The binder covers a largely helical surface of a DUF4143 domain-containing protein from Pseudomonadota, where arginines lie among aromatic and aliphatic side chains, with loops bordering the site. All structures and binding outcomes described here come from a structure prediction model, and none has been measured experimentally.

Target sequence: MAAAISNRAKVQHFSTESSLVECFVGKLQAGRTTFGSVQVTTEWNHRSGLVDVLARDGAQALVAFEAKLSDWRRGFLQAYRNTAYANRAYVLMPEKTAHRALCDQEEFEFRGIGLCAFNGKEVKILIEAAEQDPLLQWLRVRAHEHFNSLPDERRSRLSRSRSRPVQTA

Starting minibinder sequence: MYLPEDFSPEALELIKEYARAAAEGLEPAQVTISDGSIYDAFVTDDDDVLLLPSKYKEPVDSPYSPSVEL

Initially, the binder's second and third strands lay Asp40, Phe42, Leu50 and Leu52 against the target helix bearing Leu77, Tyr80, Arg81 and Ala84, while binder loops reach the surrounding surface. Each mutant is made from, and compared with, the best design so far, called the parent.

The first mutant changes binder phenylalanine 42 to serine, aspartate 48 to methionine and leucine 50 to lysine, all on strands. Phe42 rests on target Leu77, Tyr80 and Arg81, Asp48 grazes target Arg47, and Leu50 meets target Arg81. The combination is predicted to be damaging and is discarded. The mutant cannot be placed reliably on the target. Lost nonpolar surface and a lysine near target Arg81 are both plausible causes.

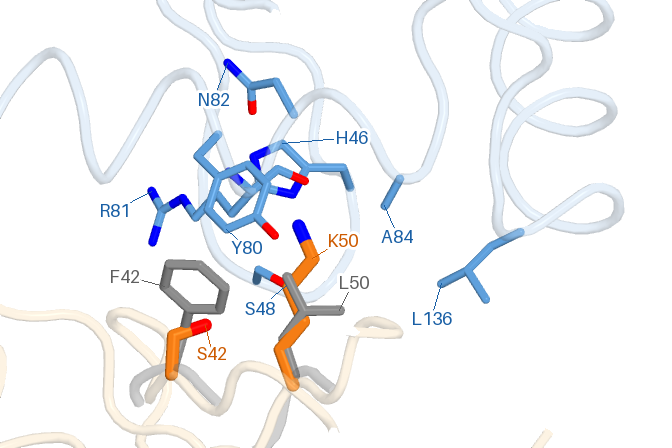
Phenylalanine 42 to serine and leucine 50 to lysine near target Tyr80 and Arg81, with old side chains gray, new ones orange and target residues blue. The close-ups each come from a single predicted structure, whose polar contacts are dashed; a bond that most other predictions lack is treated as absent in the text.

Changing binder aspartate 45 to glutamate lengthens a loop residue that brushes target Ser48, Gly49 and Arg81. This is predicted to be tolerated, without gain, so the parent stays. Glu45 lies against target Gly49 and makes a hydrogen bond, backbone to backbone, with target Arg47. Keeping the charge probably makes the substitution a mild one.

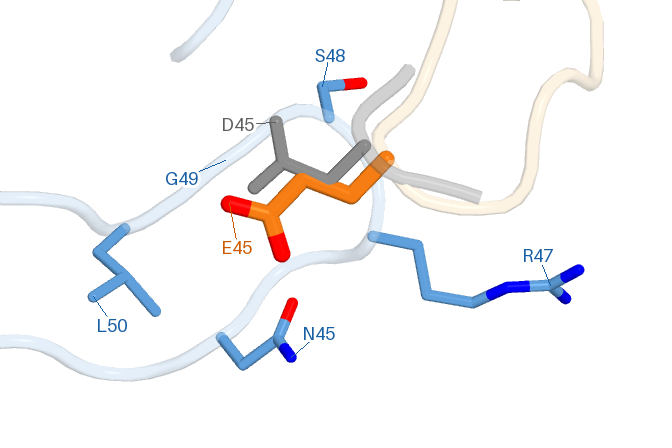
Aspartate 45 to glutamate beside target Arg47, Ser48 and Gly49.

In the binder's loops, leucine 26 to tryptophan is paired with tyrosine 56 to tryptophan. Leu26 contacts target Arg73 and Arg74, and Tyr56 contacts target Phe110. Predicted binding is about the same, and neither change is kept. No dependable binding geometry emerges, so it is unclear whether the larger rings fit.

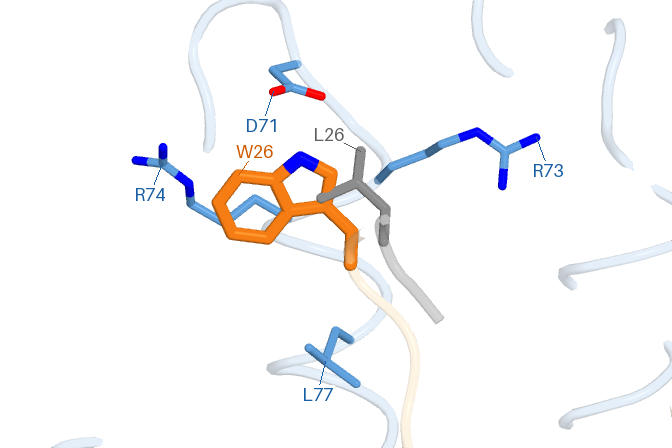
Leucine 26 to tryptophan with target Arg73, Arg74 and Leu77.

Binder phenylalanine 42 to isoleucine replaces the second-strand ring that sits on target Leu77, Tyr80 and Arg81. This mutant is predicted to bind far more tightly and becomes the parent. Ile42 keeps the same partners, while binder Met1 gains contact with target Leu135 and binder Asp45 settles against target Ser48 and Gly49. A smaller, still nonpolar side chain that suits a strand may let this binder seat more closely.

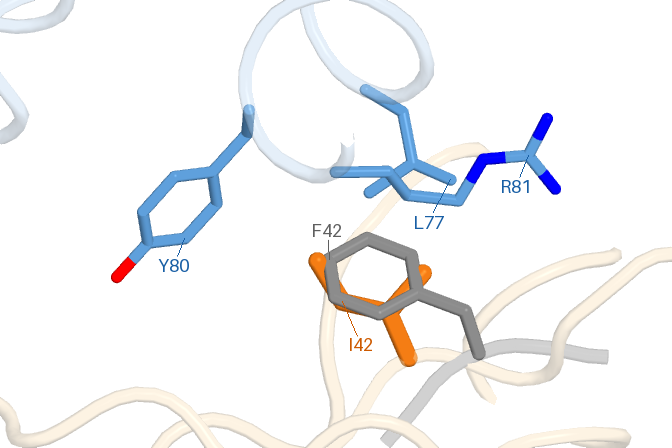
Phenylalanine 42 to isoleucine against target Leu77, Tyr80 and Arg81.

The next mutant combines binder valine 43 to aspartate, aspartate 45 to alanine and tyrosine 56 to methionine. Strand residue Val43 skims target Arg81, and Tyr56 leans on target Phe110. Asp45 forms a salt bridge with target Arg81, contacts target Ser48 and Gly49, and shares a backbone hydrogen bond with that serine. The changes are predicted to destabilize the complex and are dropped. Asp43 and Met56 keep their predecessors' contacts, but Ala45 only grazes target Arg47 and Ser48, making it the likeliest cause.

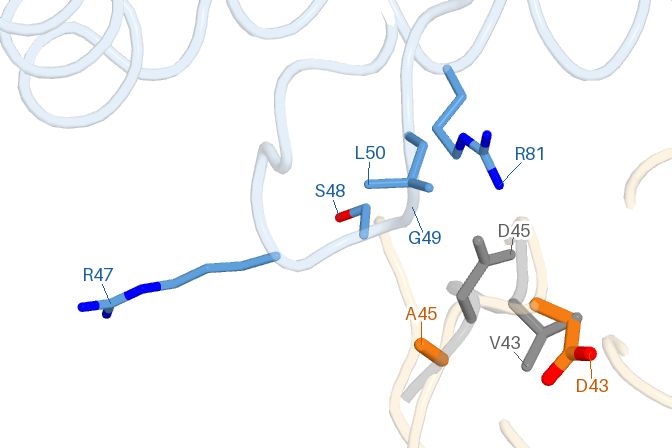
Aspartate 45 to alanine and valine 43 to aspartate near target Ser48, Gly49 and Arg81.

Binder leucine 3 to phenylalanine, in a loop, and alanine 23 to aspartate, in the first helix, alter residues with no lasting target contact. The pair is predicted to be advantageous and is carried forward. Phe3 reaches target Leu135 and Leu136, while Asp23 forms a salt bridge and a backbone hydrogen bond with target Arg74. Either the nonpolar contact or the charge pairing could contribute.

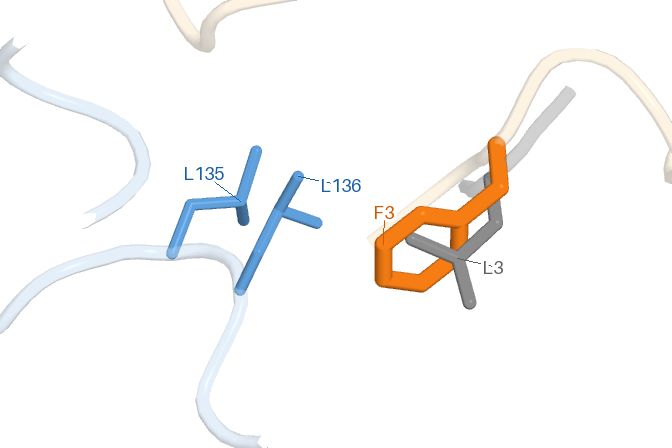
Leucine 3 to phenylalanine beside target Leu135 and Leu136.

Another mutant changes binder isoleucine 38 to leucine, tyrosine 56 to arginine and proline 66 to isoleucine. Tyr56 touches target Phe110, whereas the other two, both on strands, have no persistent partner on the target. Together they are predicted to stabilize the complex, giving a new parent. Leu38 and Ile66 remain uninvolved at the interface, and Arg56 keeps the Phe110 contact while approaching the like charge of target Arg111. The contacts do not explain the gain.

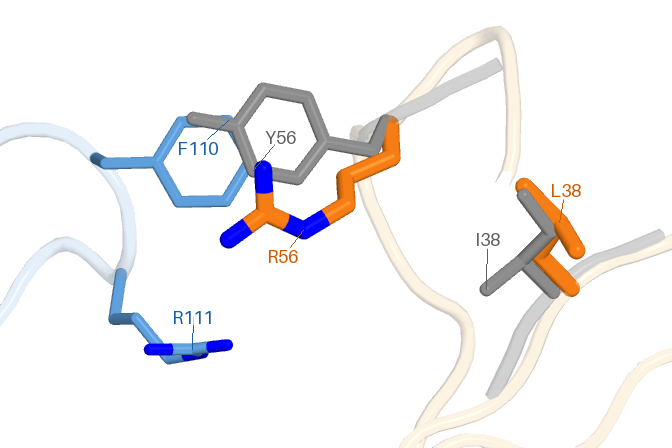
Tyrosine 56 to arginine and isoleucine 38 to leucine, with target Phe110 and Arg111.

Binder aspartate 23 to lysine, leucine 26 to aspartate and aspartate 61 to glutamine come next. Asp23 pairs with target Arg74, Leu26 lies along target Arg73 and Arg74, and loop residue Asp61 makes no regular contact. Much weaker binding is predicted, and the parent is retained. Lys23 only brushes target Leu77, and binder Met1 loses target Leu135. Asp26 keeps the leucine's partners and forms a salt bridge with Arg74, but sits near target Asp71. Repulsion at either position 23 or 26 may outweigh that new bridge.

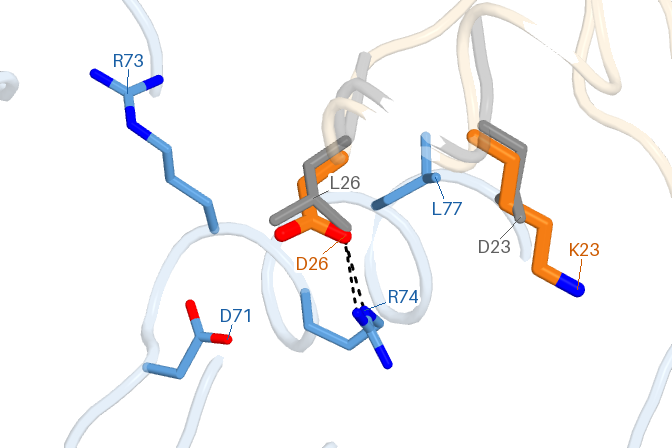
Leucine 26 to aspartate and aspartate 23 to lysine near target Asp71, Arg73 and Arg74.

Binder aspartate 40 to isoleucine is tried with lysine 55 to tyrosine. From the second strand, Asp40 rests against and hydrogen bonds to target Tyr80 and forms a salt bridge with target Arg111; loop residue Lys55 contacts target Phe110. The pair is predicted to be severely damaging and is rejected. The mutant's placement is uncertain. Isoleucine cannot make the aspartate's polar interactions, a likely cost, although the tyrosine may also matter.

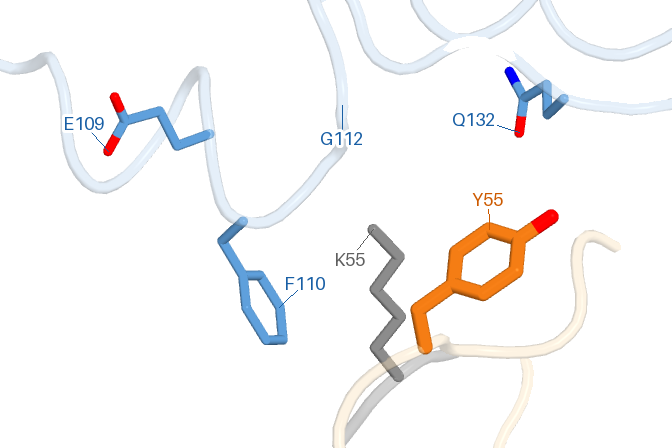
Lysine 55 to tyrosine with target Glu109, Phe110 and Gln132.

Changing binder aspartate 23 to tyrosine exchanges the acidic partner of target Arg74 for a neutral ring. The substitution is predicted to be tolerated but no better, and is not adopted. Tyr23 lies on target Arg74 and Leu77; binder Val43 gains a backbone hydrogen bond to target Arg81, while binder Ile42 loses Leu77. These new contacts apparently compensate for the salt bridge.

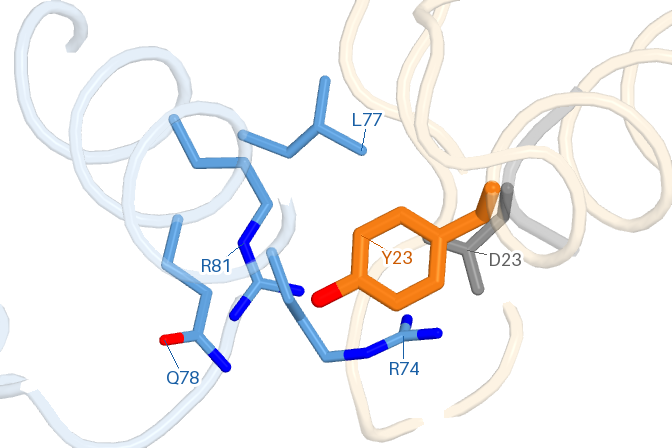
Aspartate 23 to tyrosine beside target Arg74 and Leu77.

Binder aspartate 23 to lysine is then combined with isoleucine 42 to phenylalanine. Asp23 engages target Arg74, and Ile42 covers target Leu77, Tyr80 and Arg81. This is predicted to destabilize the complex greatly, so the parent stands. Lys23 finds no stable partner, Phe42 contacts Tyr80 and Arg81 but not Leu77, and binder Asp45 loses its salt bridge to Arg81. Repulsion between the lysine and target Arg74 is a plausible contributor, though this mutant alone cannot separate the changes.

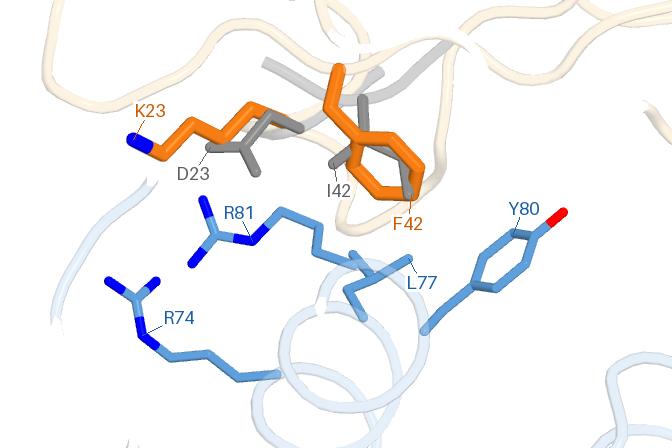
Isoleucine 42 to phenylalanine and aspartate 23 to lysine with target Arg74, Leu77, Tyr80 and Arg81.

Three binder loop residues change together: glutamate 27 to phenylalanine, aspartate 45 to tyrosine and arginine 56 to valine. Glu27 skims target Leu77, Asp45 engages target Ser48, Gly49 and Arg81, and Arg56 meets target Phe110. The mutant is predicted to bind far more weakly and is set aside. Phe27 still only skims Leu77, and Val56 retains Phe110, although binder Lys55 loses it. Tyr45 stays against Ser48 and Gly49 but lacks both the backbone hydrogen bond and the salt bridge, which may account for part of the decline.

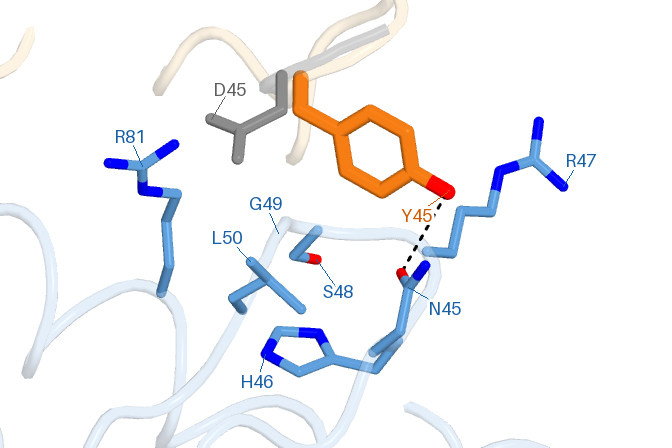
Aspartate 45 to tyrosine near target Ser48, Gly49 and Arg81.

Binder methionine 1 to isoleucine accompanies isoleucine 42 to phenylalanine. The terminal Met1 touches target Leu135, and Ile42 touches target Leu77, Tyr80 and Arg81. The predicted effect is neutral, leaving the parent in place. Ile1 just reaches Leu135, and Phe42 keeps the isoleucine's partners. Binder Pro28 and Leu50 lose target Leu77 and Ala84, respectively, and binder Asp45 loses its salt bridge. Phenylalanine 42 thus seems acceptable in this background, which points to Lys23 as the main liability when those two are combined.

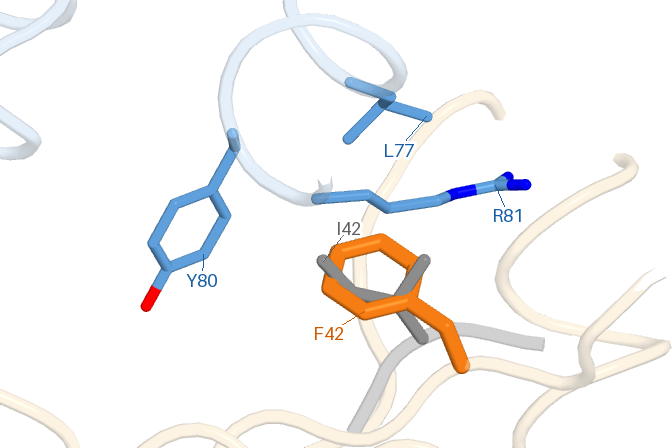
Isoleucine 42 to phenylalanine against target Leu77, Tyr80 and Arg81.

On the binder's third strand, leucine 52 to histidine alters a side chain resting on target Tyr80. The change is predicted to be tolerated, with no advantage, and is not kept. His52 maintains that contact, adds a hydrogen bond to Tyr80 and reaches target Leu135, while binder Leu50 gains target Leu135 and Leu136. The cost of partly burying a polar ring may offset these additions.

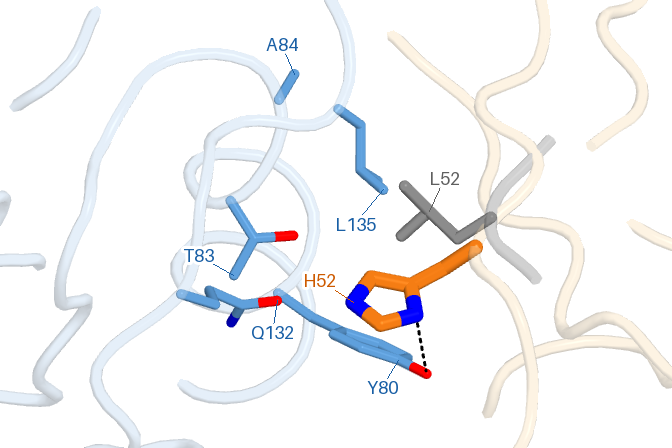
Leucine 52 to histidine with target Tyr80, Ala84 and Leu135.

Binder phenylalanine 3 to asparagine, isoleucine 42 to glutamate and leucine 50 to glutamate are made together. Phe3 contacts target Leu135, Ile42 target Leu77, Tyr80 and Arg81, and Leu50 target Arg81 and Ala84. The set is predicted to be highly damaging and is discarded. No reliable arrangement of the complex is found. Despite the charge on Arg81, this patch probably needs nonpolar partners, since burying carboxylates strips them of water.

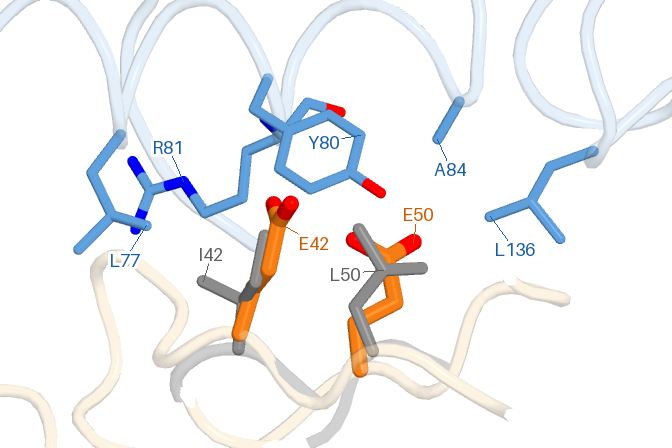
Isoleucine 42 to glutamate and leucine 50 to glutamate near target Leu77, Tyr80, Arg81 and Ala84.

Binder leucine 26 to phenylalanine is paired with arginine 56 to isoleucine. Leu26 lies on target Arg73 and Arg74, and Arg56 on target Phe110. This mutant is predicted to bind more weakly and does not replace the parent. Phe26 retains both arginines, but binder Asp23 loses its hydrogen bond and salt bridge to Arg74. Ile56 merely grazes target Arg111, and neither it nor binder Lys55 holds Phe110. Disruption at either site could be responsible.

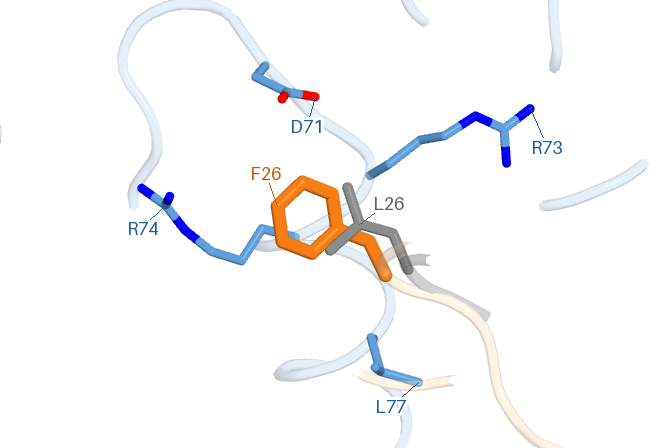
Leucine 26 to phenylalanine beside target Arg73 and Arg74.

The best design overall is the seventh mutant, which differs from the start by carrying Phe3, Asp23, Leu38, Ile42, Arg56 and Ile66. It is predicted to bind far more tightly than the starting binder.

Final sequence: MYFPEDFSPEALELIKEYARAADEGLEPAQVTISDGSLYDAIVTDDDDVLLLPSKRKEPVDSPYSISVEL

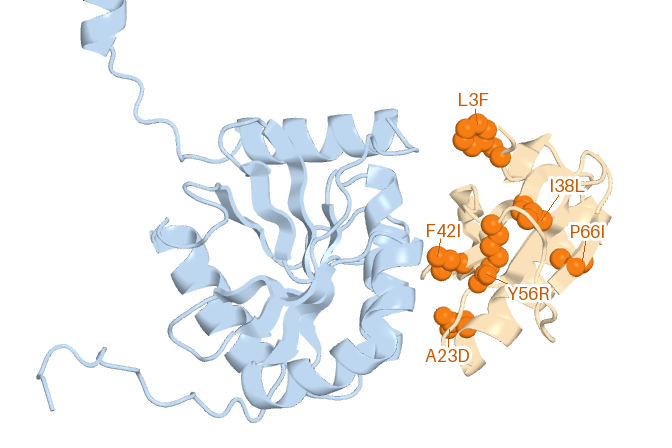
The whole final complex, with the target pale blue, the binder pale orange and side chains that differ from the start as orange spheres.

The predictions favor a nonpolar center, with binder positions 42 and 50 covering target Leu77, Tyr80, Arg81 and Ala84. Isoleucine at 42 gives the only gain traceable to a single change, although its advantage over phenylalanine depends on the background. Nearby, binder position 52 accepts leucine or histidine against target Tyr80.

Around this center, the favored design sets acidic side chains against arginines: binder Asp40 meets target Tyr80 and Arg111, binder Asp45 meets target Arg81 and the Ser48 loop, and binder Asp23 meets target Arg74. Glutamate at 45 is tolerated in the starting design, and tyrosine serves about as well as aspartate at 23. At the rim, binder Phe3, Leu26 and Arg56 cover target Leu135, Arg73 and Phe110, respectively, though none is tested alone. On the evidence of combined changes, the predictions disfavor lysine at binder position 23, polar or charged side chains at 42 and 50, loss of the acid at 40 or 45, and aliphatic replacements at 56.